# Mutating a minibinder against a B30.2/SPRY domain

The target was a B30.2/SPRY domain-containing protein from the fish group Clupeocephala, possibly a single domain of it. Its binding site consisted mostly of loops, with a few strands, and mixed hydrophobic side chains with charged ones.

Target sequence: MKRIQQYAVDVTLDPDTAHPGLSLSEDRKQVRHVDRRQNLPDNPNRFSLCTGILGKKGFSSGEFYYEVQVKGKTDWDLGVTRESSNRKGYITLSPQNGYWCVWLRNRYQYQANTSSPVCLSLREKPQKVGVFVDYEESQVSFYDVEARSRIYSFTGCTFTEKLYPYFRTLQK

The starting binder, with 67 residues in three helices: QSLDSYDEIERFAELVKEMIRRGASDEALRRLRAMLREMAHQVDPEDRRRVAALMRAVDRELRRRAQ

A model of the two together, with the target as the first chain:
């Protein structure tokens, strides 16, 4: 854990990619879903149906790490996506389509989004999840920060573009 | 309401209606139902209600065929 935390980056969220139902904090480090959608202009990078958002900065080499608070949440996606990933309509969230994620569904169902999604057996609900990317080693790894344990690692990934932090939420 | 979000779900609603009218196979309807379930996880609560209605329509048709 300490070794990968040396690669920590400060992630701010990109409002241009935010689904219209998401509201960002002033410092762009927190996001929540709001009941009334904002009347925002469409653009090629904005999620139109999926309630997702990307980090502002993309990475095309080296190692990077970021942490997300997920305490009290019952449904979320977290990971990285490639610059050219689809953002419009229904999205098949898979590594083939440039999404590398761990997600929580229905409060307790954790999965990694491999081609055949893998159910993850976690002893406790993580309160903070760390995401580590090693571009040259073609790996994306997920950690329970407070338990200091690995949740899942994607290996043998195909990285050909900038990778951006990806997050989806329905609630605060 | 977002026009883009509403248009997308309306298109899926028309697909559901057409597949039922055409007599699409049970397997095709189950695939559509699985896709709608995944869509429901991605969308906000208002759109989720609309997707759930489509899932119920598919479920009703599959149940009708089993009788």
């Amino acid at each position: 854990m300490k070794r990968i935390q040396q690669y920590a980056v400060d992630v701010t969220l990109d409002p241009d990619t935010a689904h219209p139902g998401l509201s960002l904090s002033e410092d762009r480090k927190q996001v929540r879903h709001v009941d009334r959608r904002q009347n925002l202009p469409d653009n090629p990078n904005r999620f139109s149906l999926c309630t997702g958002i990307l980090g502002k900065k993309g990475f095309s080499s080296g190692e990077f790490y970021y942490e997300v608070q997920v305490k009290g949440k019952t449904d979320w996606d977290l990971g990285v996506t490639r610059e050219s990933s689809n953002r419009k309509g229904y999205i098949t969230l898979s590594p083939q389509n440039g999404y590398w994620c761990v997600w929580l569904r229905n409060r307790y169902q954790y999965q990694a989004n491999t081609s055949s999604p893998v159910c993850l057996s976690l002893r406790e609900k993580p309160q903070k999840v760390g995401v580590f990317v090693d571009y040259e080693e073609s790996q994306v790894s997920f950690y329970d920060v407070e338990a200091r344990s690995r949740i899942y690692s994607f290996t043998g990934c195909t990285f050909t573009e900038k990778l951006y932090p990806y997050f989806r939420t329905l609630q605060k | 309401q977002s026009l883009d979000s509403y248009d997308e779900i309306e298109r899926f609603a028309e697909l559901v209606k057409e597949m039922i009218r055409r007599g699409a196979s049970d397997e095709a309807l189950r695939r559509l139902r699985a896709m709608l379930r995944e869509m429901a996880h991605q969308v906000d609560p208002e759109d989720r209600r609309r997707v759930a209605a489509l899932m119920r329509a598919v479920d009703r048709e599959l149940r009708r065929r089993a009788q």

Nothing was measured in a lab: structures and outcomes alike were computed predictions. Each variant was built from, and compared with, the best binder so far, called the template.

## D4->N, E38->D, M39->Q, V43->F

When the binder took on D4->N, E38->D, M39->Q and V43->F, its predicted engagement with the target was severely impaired. Binder M39 and V43 had rested on target L49, and binder E38 and M39 on target Y90. The variant could not be placed reliably, but a polar glutamine and a bulky phenylalanine may have disturbed this hydrophobic patch.

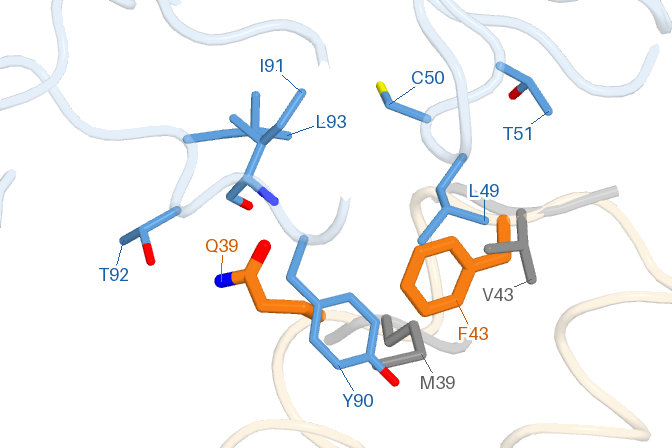
V43->F and M39->Q near target L49 and Y90, with old side chains gray, new ones orange and target residues blue. Here and below, any dashes link polar atoms that lie close in one sampled model; some don't hold up in repeat predictions, and the text doesn't count them.

## S5->A, E8->R, M39->A, Q42->D

With S5->A, E8->R, M39->A and Q42->D, modelled binding got much worse, and no dependable pose emerged. Binder S5 had hydrogen-bonded to target R37, and binder Q42 to the backbone of target I91. Shrinking M39 and placing a charge beside target C50 were also plausible costs.

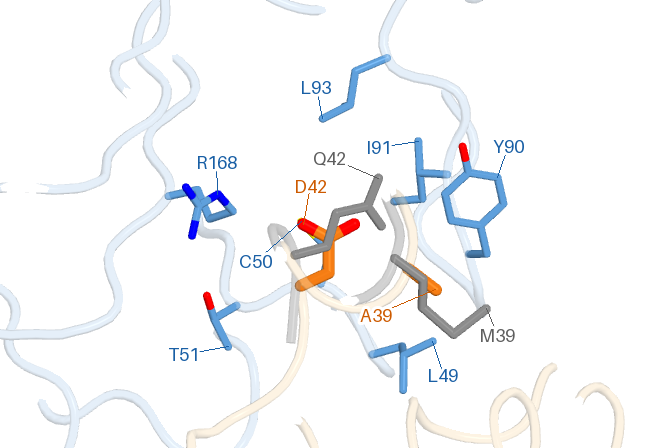
Q42->D and M39->A, overlaid on the earlier pose, near target L49, C50 and Y90.

## S5->R, E8->I, I9->A, F12->D

The S5->R, E8->I, I9->A, F12->D variant was predicted to bind less strongly than the template. In helix 1, I9 had leaned on target L49 and F12 on target Y90. The new placement was uncertain, though alanine and aspartate presumably covered those side chains poorly.

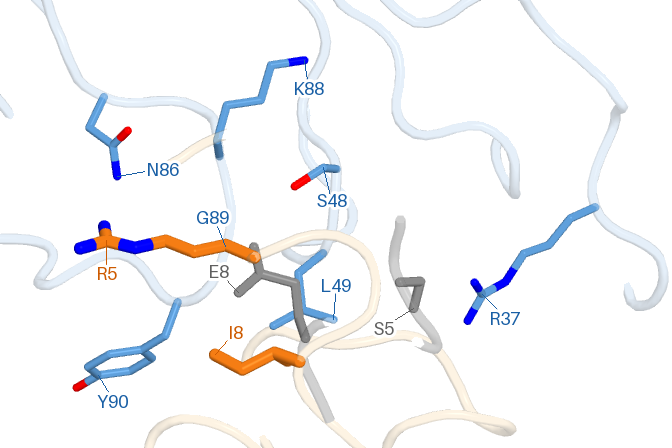
S5->R and E8->I, overlaid on the earlier pose, near target R37, L49 and G89.

## S5->A, M35->G, D44->E, D59->E

Given S5->A, M35->G, D44->E and D59->E, the binder was expected to bind far worse. Binder D44 had formed a salt bridge with target R37, binder M35 had touched target Y90, and binder D59 had no steady partner. Without a trustworthy pose, the cause stayed unresolved.

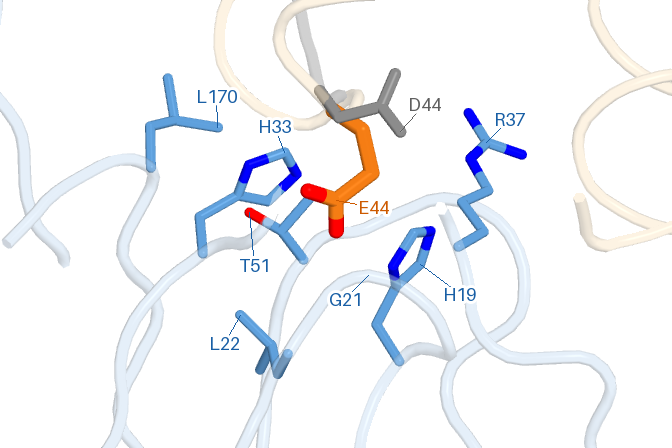
D44->E, overlaid on the earlier pose, near target H33 and R37.

## S5->A, R31->E, M35->G, Q42->M

Following S5->A, R31->E, M35->G and Q42->M, predicted binding was much less tight. The mutations removed the groups that had hydrogen-bonded to target R37 and I91, plus a side chain lying on target Y90. No reliable structure showed which loss mattered, if any.

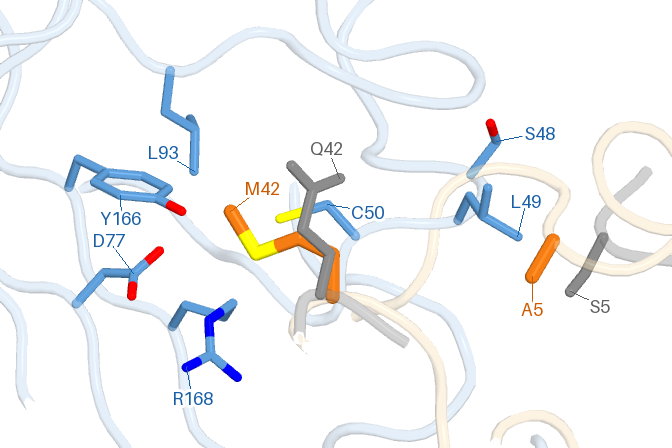
Q42->M and S5->A, overlaid on the earlier pose, near target S48, C50 and L93.

## I9->M, M39->F

For I9->M with M39->F, the computed verdict was an improved binder, which became the template. F39, in helix 2, kept methionine's contacts with target L49 and Y90, and its rigid ring may have fitted them better. Binder M9 only grazed target L49, and binder F12 left target Y90.

Elsewhere, binder E8 gained a hydrogen bond to target S48, while binder E38 reached target W103 and formed a salt bridge with target R105. The benefit could thus have been partly indirect, and neither mutation was tested alone.

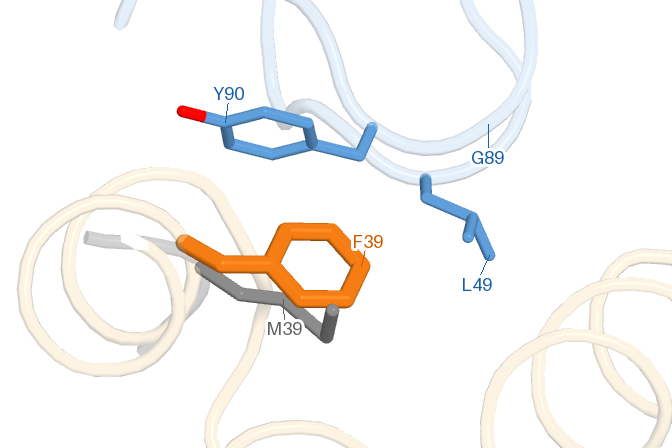
M39->F beside target L49, G89 and Y90.

## A34->W, D44->L

Once the binder took on A34->W and D44->L, its predicted engagement was impaired. W34 made a new contact with target P117. In the binder's loop, L44 gave up the salt bridge to target R37 and lay against target H19, H33, R37 and T51. Touching more of the target evidently did not ensure a gain.

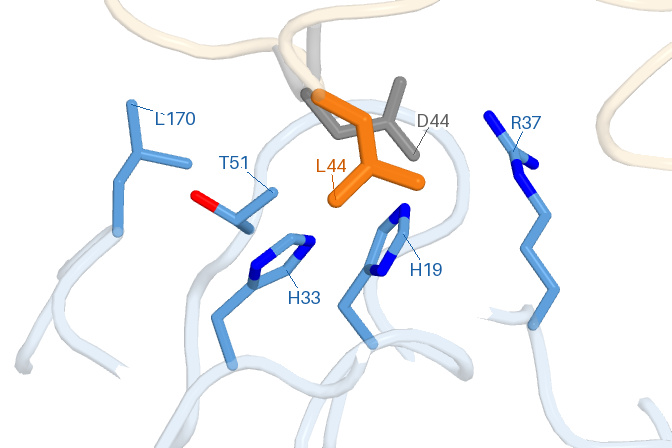
D44->L among target H19, H33, R37 and T51.

## D4->R, E8->D, E38->N, Q42->M

When it came to D4->R, E8->D, E38->N and Q42->M, modelled binding got much better, and all four were carried forward. In helix 1, R4 formed a salt bridge with target D42, where aspartate had made no steady contact. The shorter D8 kept the hydrogen bond to target S48 and added another to the backbone of target G89.

In helix 2, M42 lost glutamine's hydrogen bond to target I91 but nestled against target C50, L93 and R168, its backbone still paired with target T51. Binder N38 gave up the salt bridge to target R105. Better charge matching and a flexible hydrophobic side chain may together have outweighed these losses. Q42->M had earlier appeared in a losing variant, a warning against judging a mutation by its group.

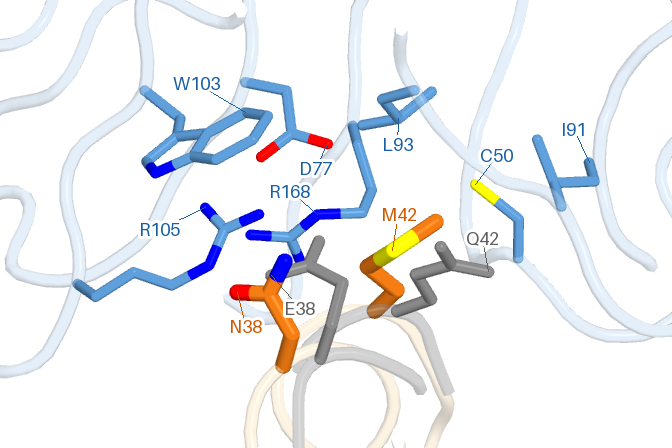
Q42->M and E38->N near target C50, L93, W103 and R105.

## S5->G, D8->A, D44->N, R48->K

The S5->G, D8->A, D44->N, R48->K variant was predicted to bind far less strongly than the new template. Helix 1 lost its hydrogen bonds to target S48 and G89, and neutral N44 could not keep the salt bridge to target R37. These losses probably mattered more than binder K48, which, like the arginine before it, only brushed target L170.

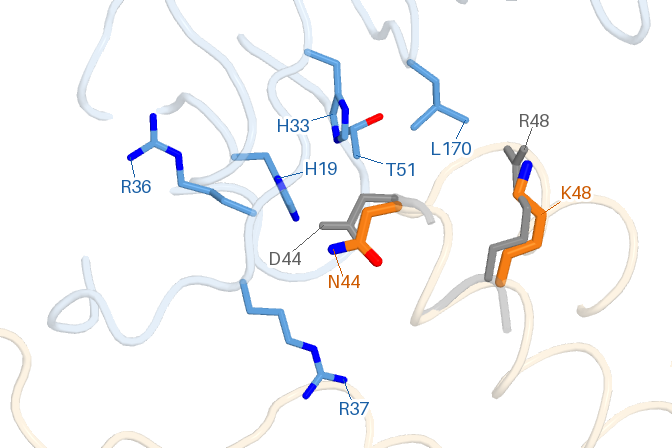
D44->N and R48->K near target H33, R37 and L170.

## A34->W, D47->H

Given A34->W and D47->H, the binder was expected to bind worse. In helix 3, H47 touched target L49 but replaced the salt bridge to target R37 with a hydrogen bond, perhaps a weaker link. Binder W34 again met target P117 in a losing variant, so it too was suspect.

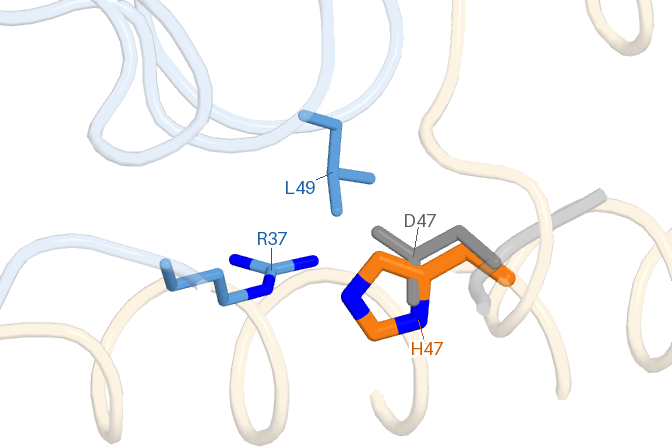
D47->H beside target R37 and L49.

## S5->Y, H41->T, M42->A, D44->N

After S5->Y, H41->T, M42->A and D44->N, the predicted grip was far looser and the pose uncertain. Binder H41 had hydrogen-bonded to target D75 and rested on target R105. Threonine probably could not reach as far, and alanine would have left much of methionine's space by target C50 and L93 empty.

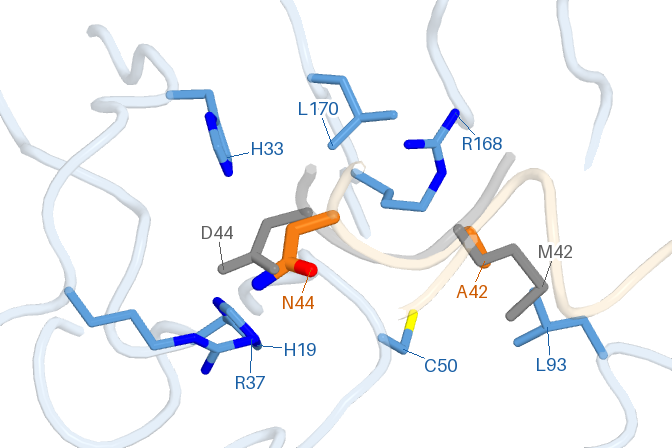
M42->A and D44->N near target R37, C50, L93 and R168.

## S5->N, D47->E

The computed verdict on S5->N with D47->E was a greatly impaired binder. N5 still touched target S48 but lost serine's hydrogen bond to its backbone, while E47 kept the salt bridge to target R37. Binder Q1 also lost a backbone hydrogen bond with target L40. These modest changes did not fully explain so large a drop.

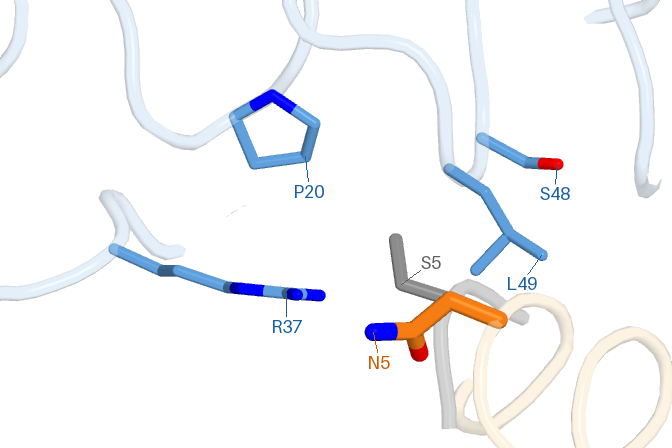
S5->N near target R37, S48 and L49.

## F12->L, M35->G, D44->L, M55->A

When the binder took on F12->L, M35->G, D44->L and M55->A, its predicted engagement was enhanced, and this variant became the template. L12 stayed against target Y90, and as G35 all but withdrew from that ring, binder L36 moved into contact. L44 again traded a salt bridge for packing against target H19, R37 and T51. Binder N38 gained a hydrogen bond to target R105, while binder position 55 remained without a steady partner.

Smaller side chains may have let the helices settle differently around target Y90. Both M35->G and D44->L had featured in losing variants, so their effects may have depended on the surrounding sequence or been masked by other mutations.

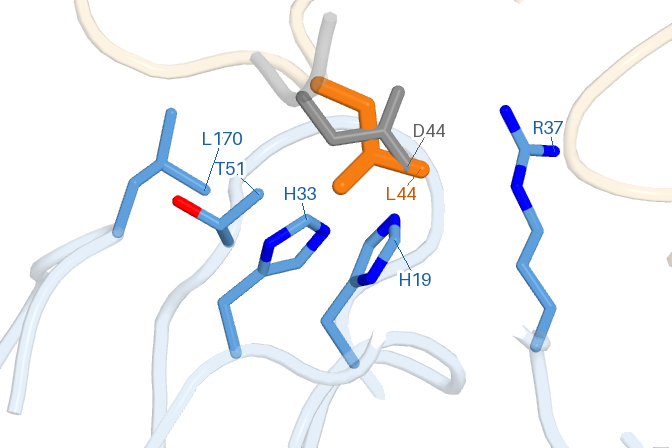
D44->L beside target H19, R37 and T51.

## R4->A, N38->Q, F39->L, D47->E

With R4->A, N38->Q, F39->L and D47->E, modelled binding got much worse. The salt bridges to target D42 and R37 disappeared, and L39 held target Y90 without reaching target L49 or I91. Binder Q38 found a hydrogen bond to the backbone of target L93, apparently too little compensation.

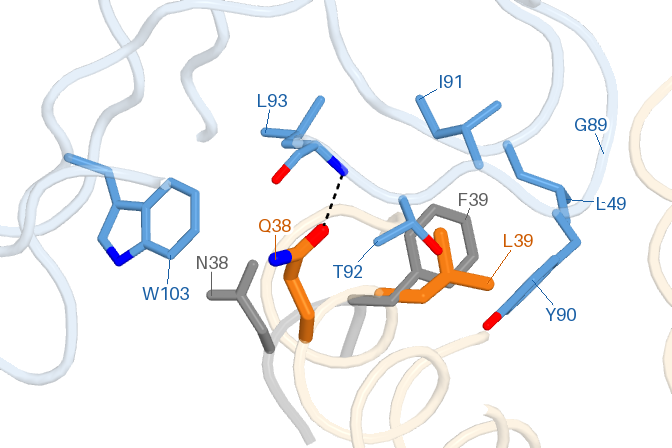
F39->L and N38->Q near target L49, Y90, L93 and W103.

## R4->E, H41->Y, M42->Y, V43->H

The R4->E, H41->Y, M42->Y, V43->H variant was predicted to bind far less strongly, and it had no convincing pose. E4 put an acid where arginine had paired with target D42. Larger rings at binder positions 41 to 43 may also have crowded the stretch whose backbone had bonded to target T51 and R168.

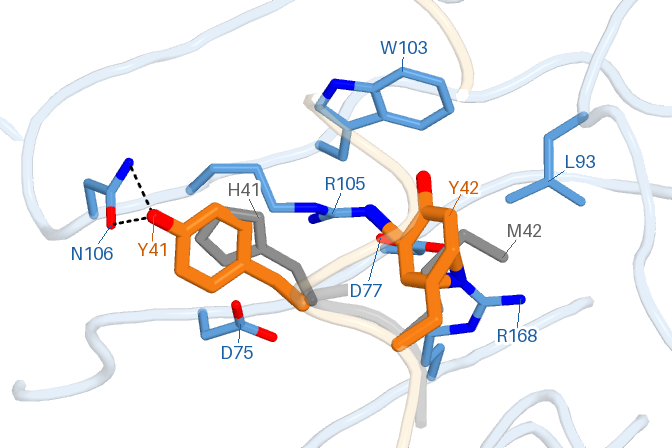
M42->Y and H41->Y near target D75, L93, R105 and R168.

## R4->D, D8->Q, M42->L, E46->W

Given R4->D, D8->Q, M42->L and E46->W, the binder was expected to bind much worse. Binder D4 formed a salt bridge with target K88 but sat near the like charge of target D42. Q8 lost the hydrogen bond to target S48, L42 no longer reached target I91, and W46 found no lasting partner. Hydrogen bonds to target D75 and R105 vanished too, suggesting damage across the interface.

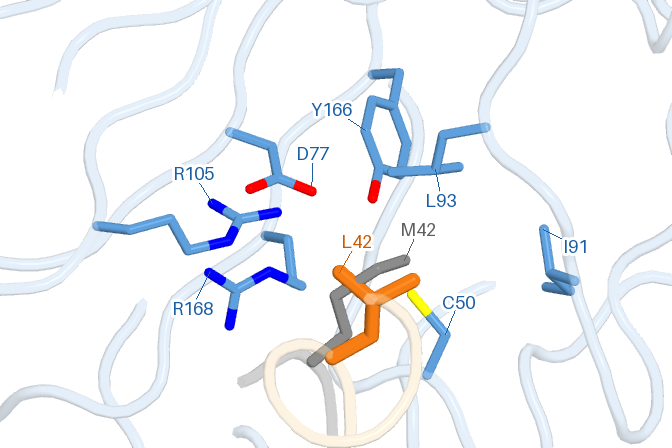
M42->L among target C50, I91, L93 and R168.

## D8->G, E46->M

Following D8->G and E46->M, predicted binding was less tight. G8 lost aspartate's hydrogen bonds to target S48 and G89, and binder S5 lost its own to target S48. Since binder E46 had only skimmed target R37, the glycine was the likelier cause, perhaps also by loosening helix 1.

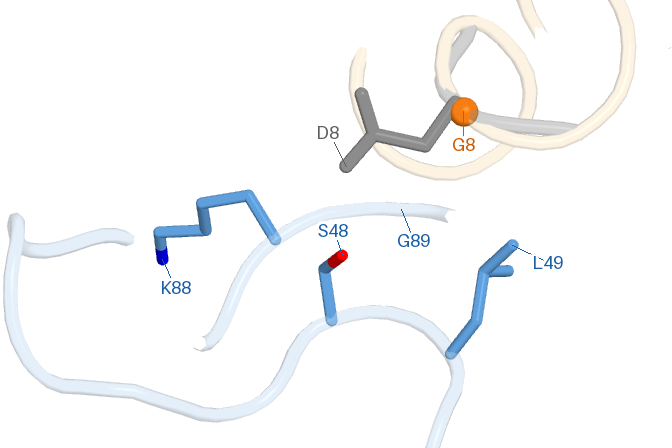
D8->G near target S48, L49, K88 and G89.

## R4->D, G35->V, M42->V, P45->W

For R4->D, G35->V, M42->V and P45->W, the computed verdict was a severely impaired binder. D4 lost the pairing with target D42, the shorter V42 missed target I91 and L93, and W45 gave up proline's contact with target L170. V35 touched target Y90, but binder L36 no longer did. The backbone bonds to target T51 survived, suggesting that they were not sufficient alone.

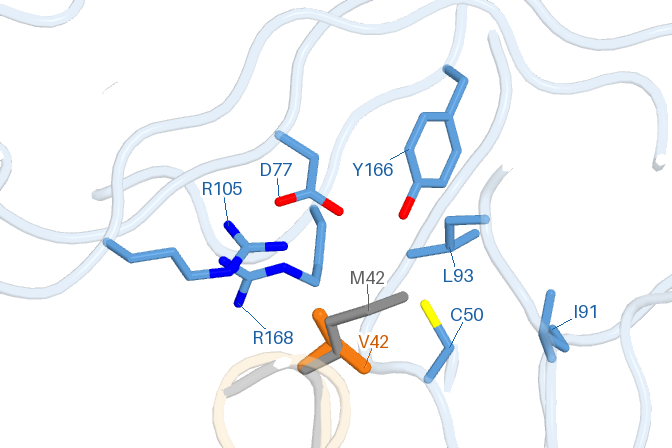
M42->V among target C50, I91, L93 and R168.

## R4->Y, F39->Y, H41->F, V43->K

When the binder took on R4->Y, F39->Y, H41->F and V43->K, its predicted engagement fell sharply, leaving its placement unclear. Y4 lacked the charge that had matched target D42, and F41 could not hydrogen-bond to target D75. Y39 and K43 may also have brought unwelcome polar groups to target L49.

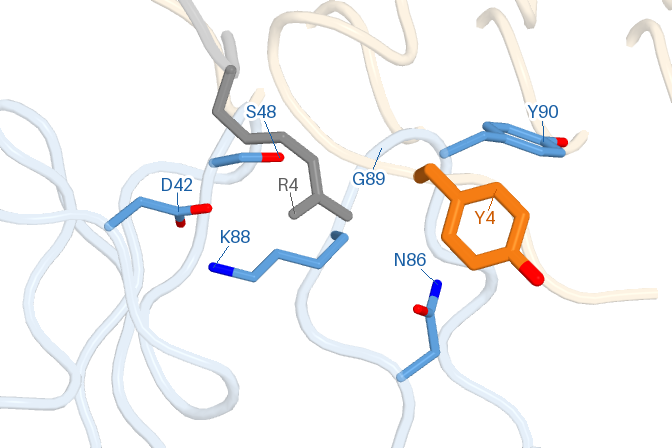
R4->Y, overlaid on the earlier pose, near target D42 and K88.

## The resulting design

The best design was the template established by F12->L, M35->G, D44->L and M55->A, which also carried D4->R, E8->D, I9->M, E38->N, M39->F and Q42->M. It was predicted to bind far better than the starting binder, with a confidently modelled interface.

Final sequence: QSLRSYDDMERLAELVKEMIRRGASDEALRRLRAGLRNFAHMVLPEDRRRVAALARAVDRELRRRAQ

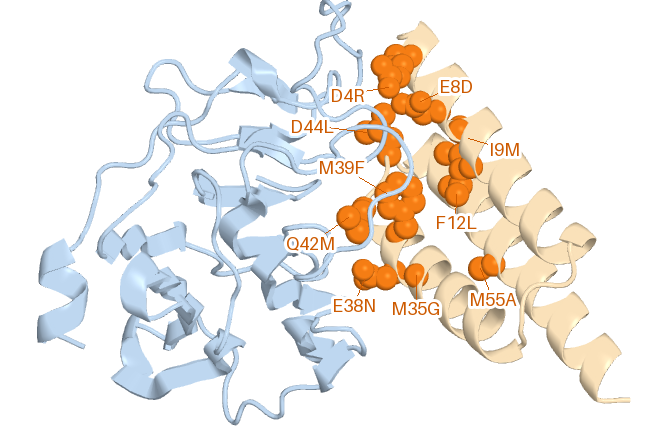
The whole final complex, with the target pale blue, the binder pale orange and side chains that differ from the start as orange spheres.

## What this target wanted from a binder

Because mutations always came in groups, preferences at single positions remained inferences. At the center, the predictions favored hydrophobic side chains: phenylalanine at binder position 39 across target L49, Y90 and I91, valine at 43 against target L49, and a long, unbranched methionine at 42 reaching target C50, I91, L93 and R168. Binder leucines 12, 32 and 36 surrounded target Y90.

Around that core, the predictions favored closely matched polar groups: arginine at binder position 4 for target D42, serine at 5 and aspartate at 8 for the target's S48 and G89 loops, asparagine at 38 for target R105, histidine at 41 for target D75, and aspartate at 47 for target R37. Glycine at binder position 35 and leucine at 44 had mixed results.

The predictions disfavored variants that removed the positive charge at binder position 4, broke the hydrogen bonds at 5 and 8, shrank 39, replaced H41, V43 or D47, or put a short, branched or aromatic side chain at 42.